# Tuning a minibinder against FlbT

The target was the flagellar biosynthesis repressor FlbT from Devosia, with this sequence: MALKLTVKPGETFFIGTAEVSVQCDAIVNVLVGGHAPILRSDDHIAEAEAKTPALRLRYAVQQMYLTGDIPGHHINYFEAAQALLAEAPQHAGLVAEVNGLLISGSTYKAIKLLKVLSNPELTETRAKLKLVG

The starting binder was a minibinder of 73 residues: QKSFKEIMREIIEYQADIAKKFLAGNKENIKEFKKDLLDHAKMYKDYYGENADDEYEEAVELIEKKFDKLLNQ

Predicted structure:
Amino acid sequence: MALKLTVKPGETFFIGTAEVSVQCDAIVNVLVGGHAPILRSDDHIAEAEAKTPALRLRYAVQQMYLTGDIPGHHINYFEAAQALLAEAPQHAGLVAEVNGLLISGSTYKAIKLLKVLSNPELTETRAKLKLVG
Amino acid sequence: QKSFKEIMREIIEYQADIAKKFLAGNKENIKEFKKDLLDHAKMYKDYYGENADDEYEEAVELIEKKFDKLLNQ
């Protein structure tokens, strides 16, 4: 069964590590067969952009997703998580949730959750709810 | 660059401290947090094999020690 993507002119997406652009003048549907990980450019960050602990954590999880290799990225993941919690311990609940999402194989959901970290208002509310319980 | 052992020790200590401060009295959340850390350590060991045995065993011992203290209060 193929995954259907709606793509706007000028928009890109990723299949694994390959960046795909669609040359079109209108919105089109793209069918992608197989089981390769797919990520829209709005959710993707480049390694050069990952300059804070929060962004390095997101990047590590992205690479876990796109490569299908969680253990191969464990050191980078935990190093970034430790750096994030050292400077911002209020994110302990989010890191705990991401740990669980990775174990359950929900790596794409972990990316979306970590993308929320770029919005301090949503991140603080979510971390507070998780820690309070 | 820090080794897996060094990073896991630091993460376990920080997360146990956070669990103590913010999850006190919520033993189910503490249990889930502990389980997830153990599962990550196991995944690392399964991937790297015998080269990670000492690091894995040390991580498990530290996780059990820190979280059992929290769960038995």

The site on FlbT was mostly helical, running from H74 to I103, with a loop at D69 to G72 beside it. It offered hydrophobic side chains such as I75, F78, L85 and I103, small residues such as A92, A96 and G100, and polar groups such as H74, Q82 and N99.

All structures and binding effects here were computed rather than measured, so read them as predictions. Each design was made from the best one so far, called the template, and compared with it.

## 1. D36Q

The first substitution replaced an aspartate in the binder's second helix with a longer, neutral glutamine. The starting binder could not be placed reliably on FlbT, so D36 had no assignable contacts. The design ranked lower and was dropped. Its placement was also uncertain, leaving no structural explanation.

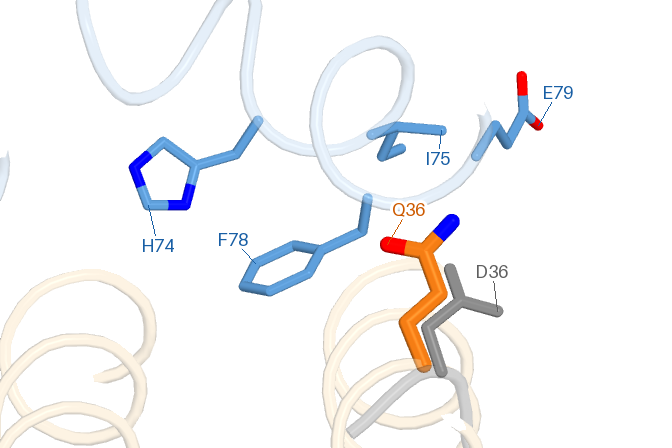
D36Q near target H74, I75, F78 and E79, with the old binder laid onto the new pose, the old side chain gray, the new one orange and target residues blue. Only one of the repeated predictions is pictured each time, with dashes for its possible hydrogen bonds; the discussion ignores those that don't recur across predictions.

## 2. Y14Q and D36P

Binder Y14 in the first helix became glutamine, and D36 became proline; neither had known partners. The pair was predicted to bind worse and was discarded. No dependable pose emerged. Proline may have disturbed the second helix, but its effect could not be separated from the loss of the aromatic ring.

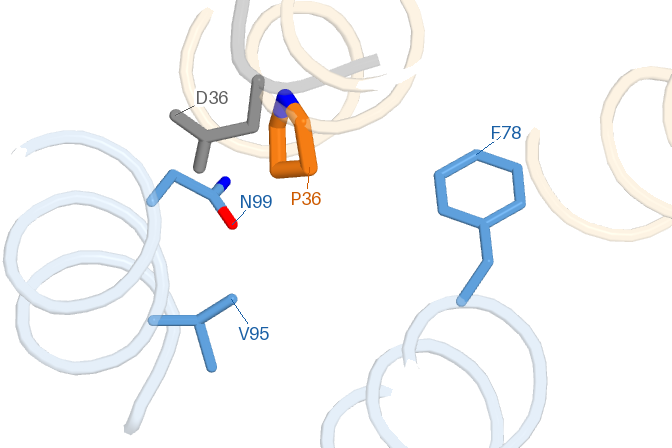
D36P near target F78, V95 and N99, with the old binder superposed on the new pose.

## 3. L23T

L23, a binder loop residue with no established contacts, became the smaller, more polar threonine. This design came out behind in the prediction, so the starting sequence remained the template. The complex was still too uncertain to suggest why.

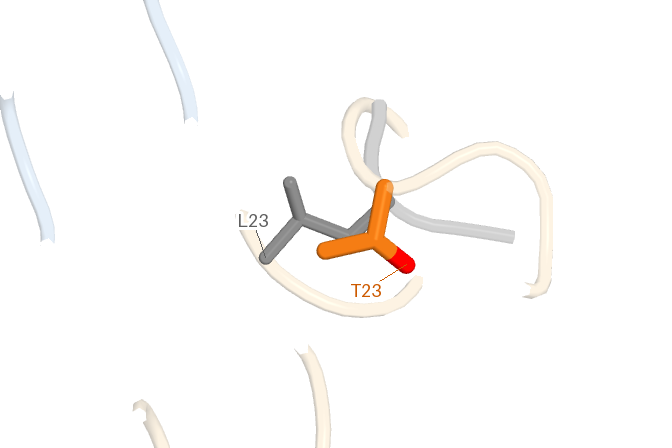
L23T, with the old binder overlaid on the new pose and no target residue near enough to draw.

## 4. Q15L and D39G

Leucine replaced Q15 in the binder's first helix, and glycine replaced D39 in the second. Neither original residue had a defined partner. The design was predicted to bind better and became the template.

A credible pose now appeared, with L15 against target A92 and G39 grazing target I103. Leucine may have supplied a useful hydrophobic surface, while glycine may have removed a charge from a nonpolar neighborhood. Neither substitution was tested alone.

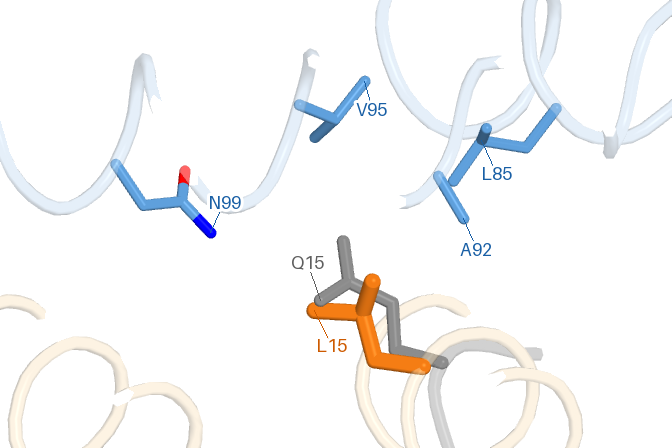
Q15L with target L85, A92, V95 and N99.

## 5. L37I

Binder L37, in the second helix, made only glancing contact with target N99 before it was changed to isoleucine. The design ranked far lower and was set aside. It no longer had a reliable pose. Isoleucine branches closer to the backbone and suits helices less well, so it may have upset the binder's own packing; the faint target contact alone did not explain the loss.

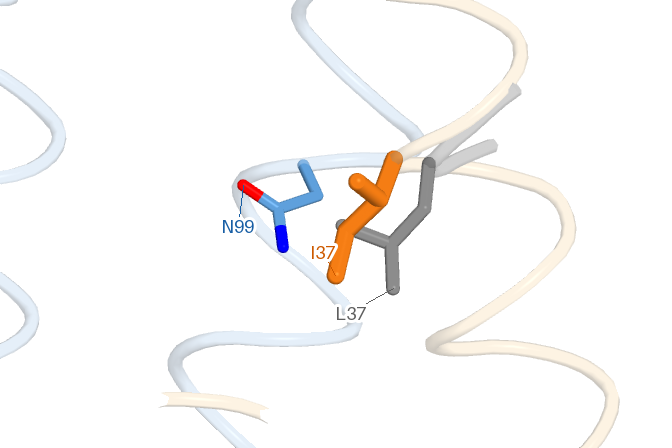
L37I beside target N99.

## 6. Y14F and E32K

Binder Y14, which rested on target L85, lost its hydroxyl to become phenylalanine. E32 in the second helix, which had no consistent target contact, became lysine. Together they were computed to be favorable, and both entered the template.

F14 lay against target Q82, L85 and A86, while K32 just reached G100. Elsewhere, binder F22, L37 and H40 gained packing on target P89, F78 and H74, respectively, and binder F4, E10 and I11 lost theirs on F78, Q82 and A81. The benefit may have come from this broader resettling, and neither substitution could be credited alone.

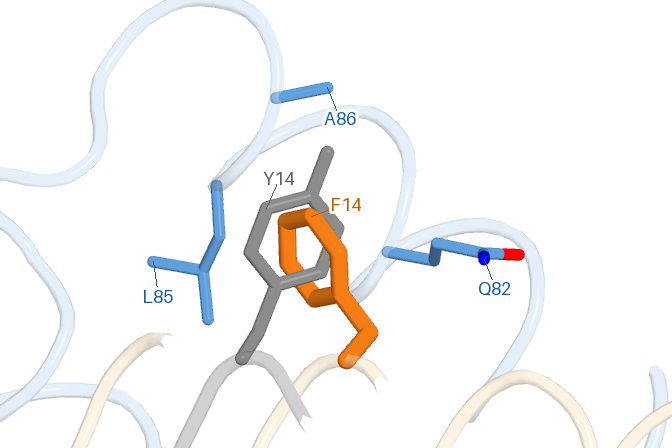
Y14F with target Q82, L85 and A86.

## 7. M8W and H40S

M8 in the binder's first helix, which touched target F78, became tryptophan, and H40 in the second became serine. H40 had nestled among target H74, F78, L102 and I103, forming hydrogen bonds to H74 and the backbone of N99.

Predicted binding was far worse, and the template stayed unchanged. The binder could no longer be placed with confidence. Serine was probably too short to replace histidine's interactions, and tryptophan may have crowded F78; either could have caused the loss.

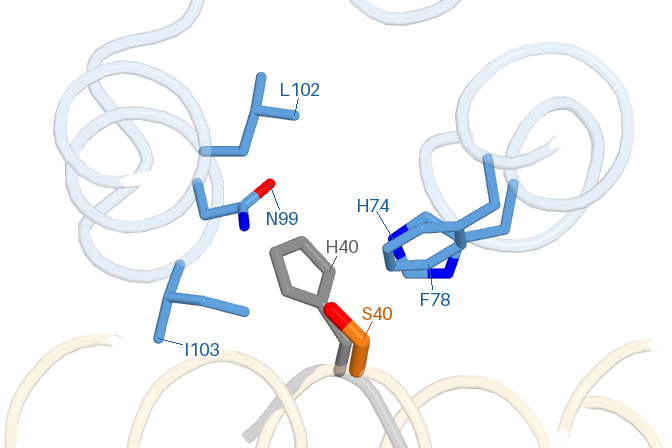
H40S with target H74, F78, N99, L102 and I103.

## 8. D36E

Binder D36 now sat against target N99 and G100. Glutamate preserved its charge while adding a methylene group. The substitution was computed to be strongly unfavorable and was not kept. E36 touched the same residues, so the contacts did not explain the result. Possibly a short side chain fitted best this close to the target helix.

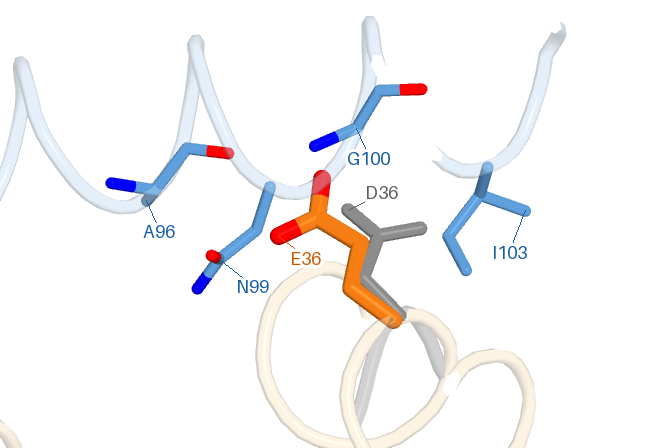
D36E with target A96, N99, G100 and I103.

## 9. N29L and M43Q

Both substitutions lay in the binder's second helix. N29, which brushed target K130, became leucine, and M43, which packed against target I70, P71, H74 and I103, became glutamine. The pair came out far behind in the prediction and was rejected.

L29 settled on target G93, but Q43 only skimmed methionine's former partners and L102. Binder D36 lost its packing on G100, while H40 lost its packing on H74 and its hydrogen bond to the N99 backbone. A polar amide in this largely hydrophobic patch may have loosened the neighboring interface, though this design alone could not assign the cause.

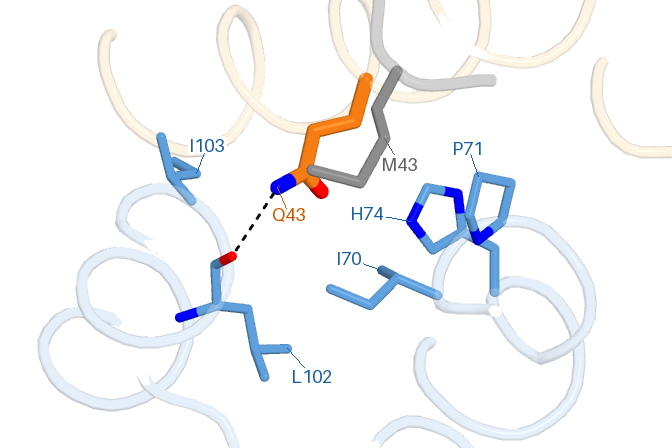
M43Q with target I70, P71, H74, L102 and I103.

## 10. M43R

Binder M43 was next changed alone, placing arginine at the position that met target I70, P71, H74 and I103. The design ranked far lower, so methionine stayed. No trustworthy pose remained. Burying a charged group among mostly nonpolar side chains is costly, and a need for hydrophobic packing would fit the glutamine result too.

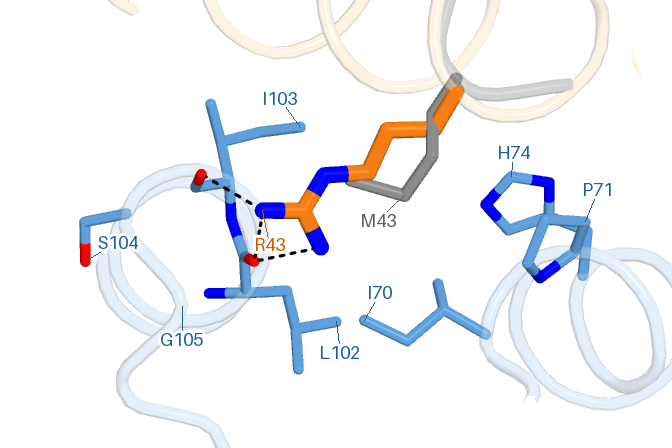
M43R with target I70, P71, H74 and L102 through G105.

## 11. F33Y

F33 in the binder's second helix lay on target A96, and tyrosine added a hydroxyl to its ring. This design was predicted to bind far worse and was dropped. Y33 packed against target A92 and A96 and even formed a hydrogen bond to the A92 backbone. That bond may not have repaid the cost of stripping water from the hydroxyl: a richer set of contacts need not be a better one.

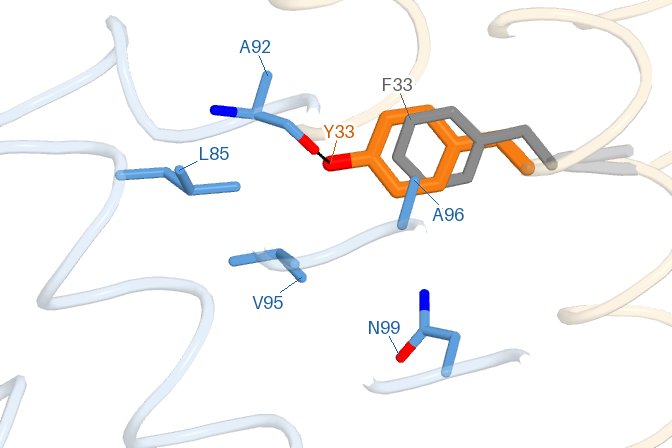
F33Y with target L85, A92, V95, A96 and N99.

## 12. H40W

Tryptophan replaced binder H40, which had hydrogen-bonded to target H74 and the N99 backbone while contacting F78, L102 and I103. The prediction put this design far behind, and H40 was retained. The pose became uncertain. The larger ring probably could not reproduce histidine's fit and bonding geometry, a requirement that serine would also have missed.

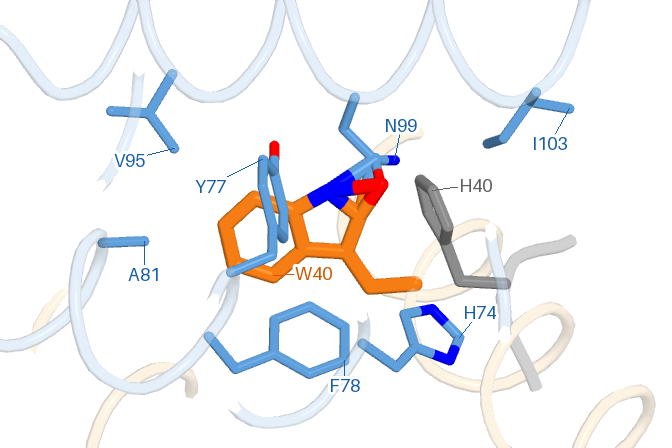
H40W with target H74, Y77, F78, A81, V95, N99 and I103.

## 13. N29L

Binder N29, in marginal contact with target K130, became leucine again, this time with M43 intact. The design ranked higher and became the template. L29 packed on target G93, where the lack of a side chain may have let leucine cover the helix surface. Because design 9 came from the same template, this result pointed to M43Q as the likely source of that loss.

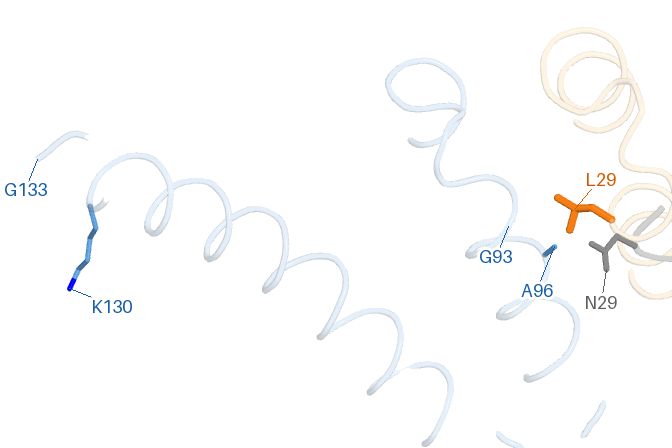
N29L with target G93, A96, K130 and G133.

## 14. D46E

D46 in the binder's second helix, which had no lasting contact with FlbT, was lengthened to glutamate. The design ranked about level with the template and was not adopted. E46 also found no steady partner, which probably explained the tolerance. Binder Y47 gained a hydrogen bond to target D69 without any clear benefit.

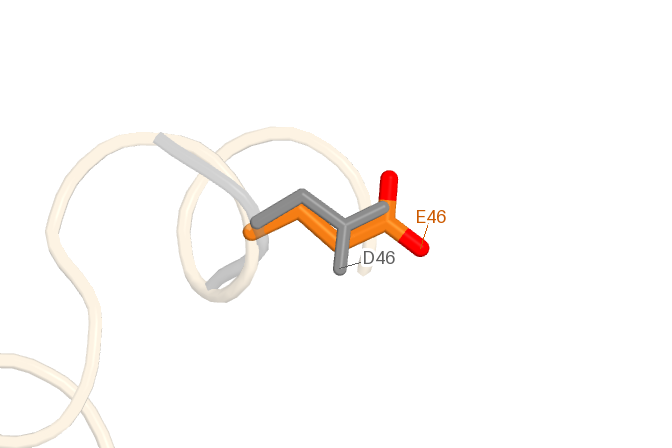
D46E, with no target residue close enough to show.

## 15. D36Q

Glutamine was tried again at binder position 36, where aspartate now packed on target N99 and G100 and hydrogen-bonded to the G100 backbone. The substitution was computed to be unfavorable, and D36 stayed.

Q36 contacted target A96, N99, G100 and I103, and its hydrogen bond went to the backbone of A96 instead. Taken with the glutamate and proline designs, this suggested that aspartate's short, polar shape mattered more than charge alone or wider reach.

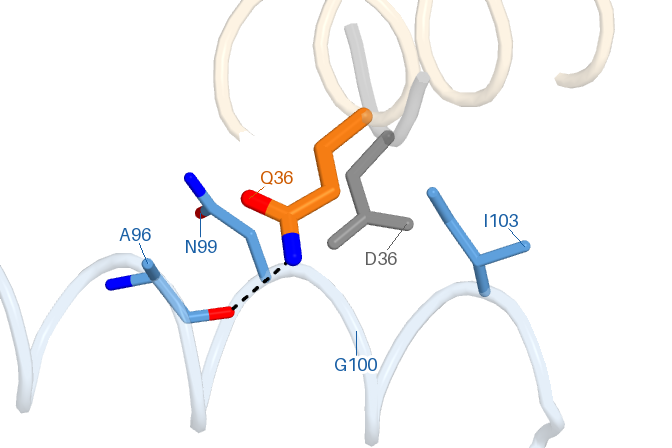
D36Q with target A96, N99, G100 and I103.

## 16. F14R

Binder F14, which in this template leaned on target Q82 and L85, became arginine. The design came out ahead in the prediction, and R14 was carried forward.

R14 packed against target L85 and A86. Binder F4, E10 and I11 gained contacts with target I75, Q82 and A81, respectively, while binder F22, L23 and L29 lost theirs with P89, A92 and G93. Arginine's aliphatic stem may have preserved the packing while its charged tip stayed in water, allowing the first helix to sit more favorably.

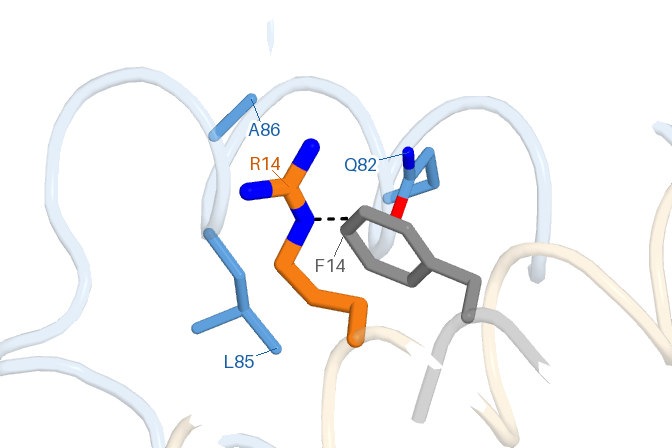
F14R with target Q82, L85 and A86.

## 17. I7D

I7 in the binder's first helix packed against target I75, F78 and E79 before it became aspartate. The design was predicted to bind worse and was not kept.

D7 retained only I75. Binder M8, I11 and L15 gained contacts with target I75, E79 and Q82, respectively, while binder F4, E10 and I11 lost those with H74, Q82 and A81. A carboxylate probably suited neither the hydrophobic surface nor the nearby negative charge of E79, and the helix appeared to shift.

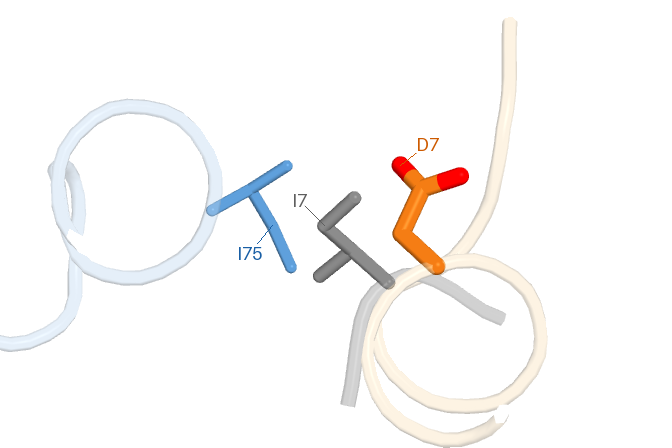
I7D beside target I75, with the old binder laid onto the new pose.

## What the predictions favor for FlbT

Design 16 was the best overall, with this sequence: QKSFKEIMREIIERLADIAKKFLAGNKELIKKFKKDLLGHAKMYKDYYGENADDEYEEAVELIEKKFDKLLNQ

It carried Y14R (by way of phenylalanine), Q15L, N29L, E32K and D39G. It ranked far higher than the starting binder and had a confidently modeled interface.

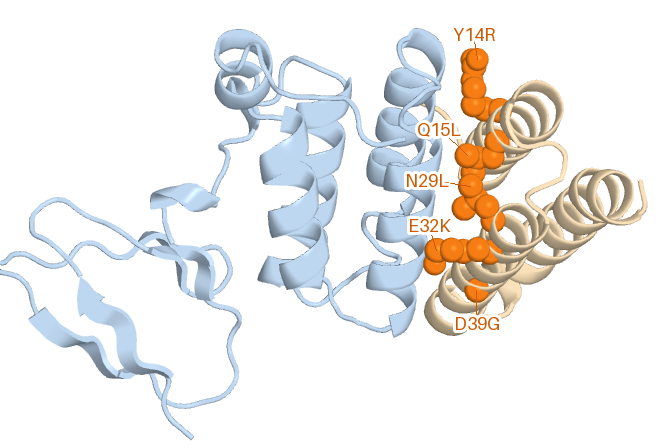
The final complex, with the target pale blue, the binder pale orange and side chains that differ from the start shown as orange spheres.

The predictions favored two binder helices laid across the site. On the first, hydrophobic F4, I7, M8 and I11 covered the target around I75 and F78, while L15 and I18 met L85. Position 14 did best with arginine, which still packed on target L85 and A86.

On the second helix, the models favored phenylalanine at 33 against target A92 and A96, a short aspartate at 36 beside N99 and G100, and leucine at 37 against F78. Histidine at 40 combined packing with hydrogen bonds to target H74 and the N99 backbone. Methionine at 43 covered the patch around target I70 and I103, with binder Y44, Y47 and Y48 extending the interface over H74 and P71. Leucine was preferred to asparagine at 29, although its target contact did not persist.

The predictions argued against an acid at binder position 7, polar or charged residues at 43, a ring hydroxyl at 33, longer side chains at 36, isoleucine at 37 and replacement of H40. Along this second helix, even conservative substitutions at the interface could carry a large predicted cost.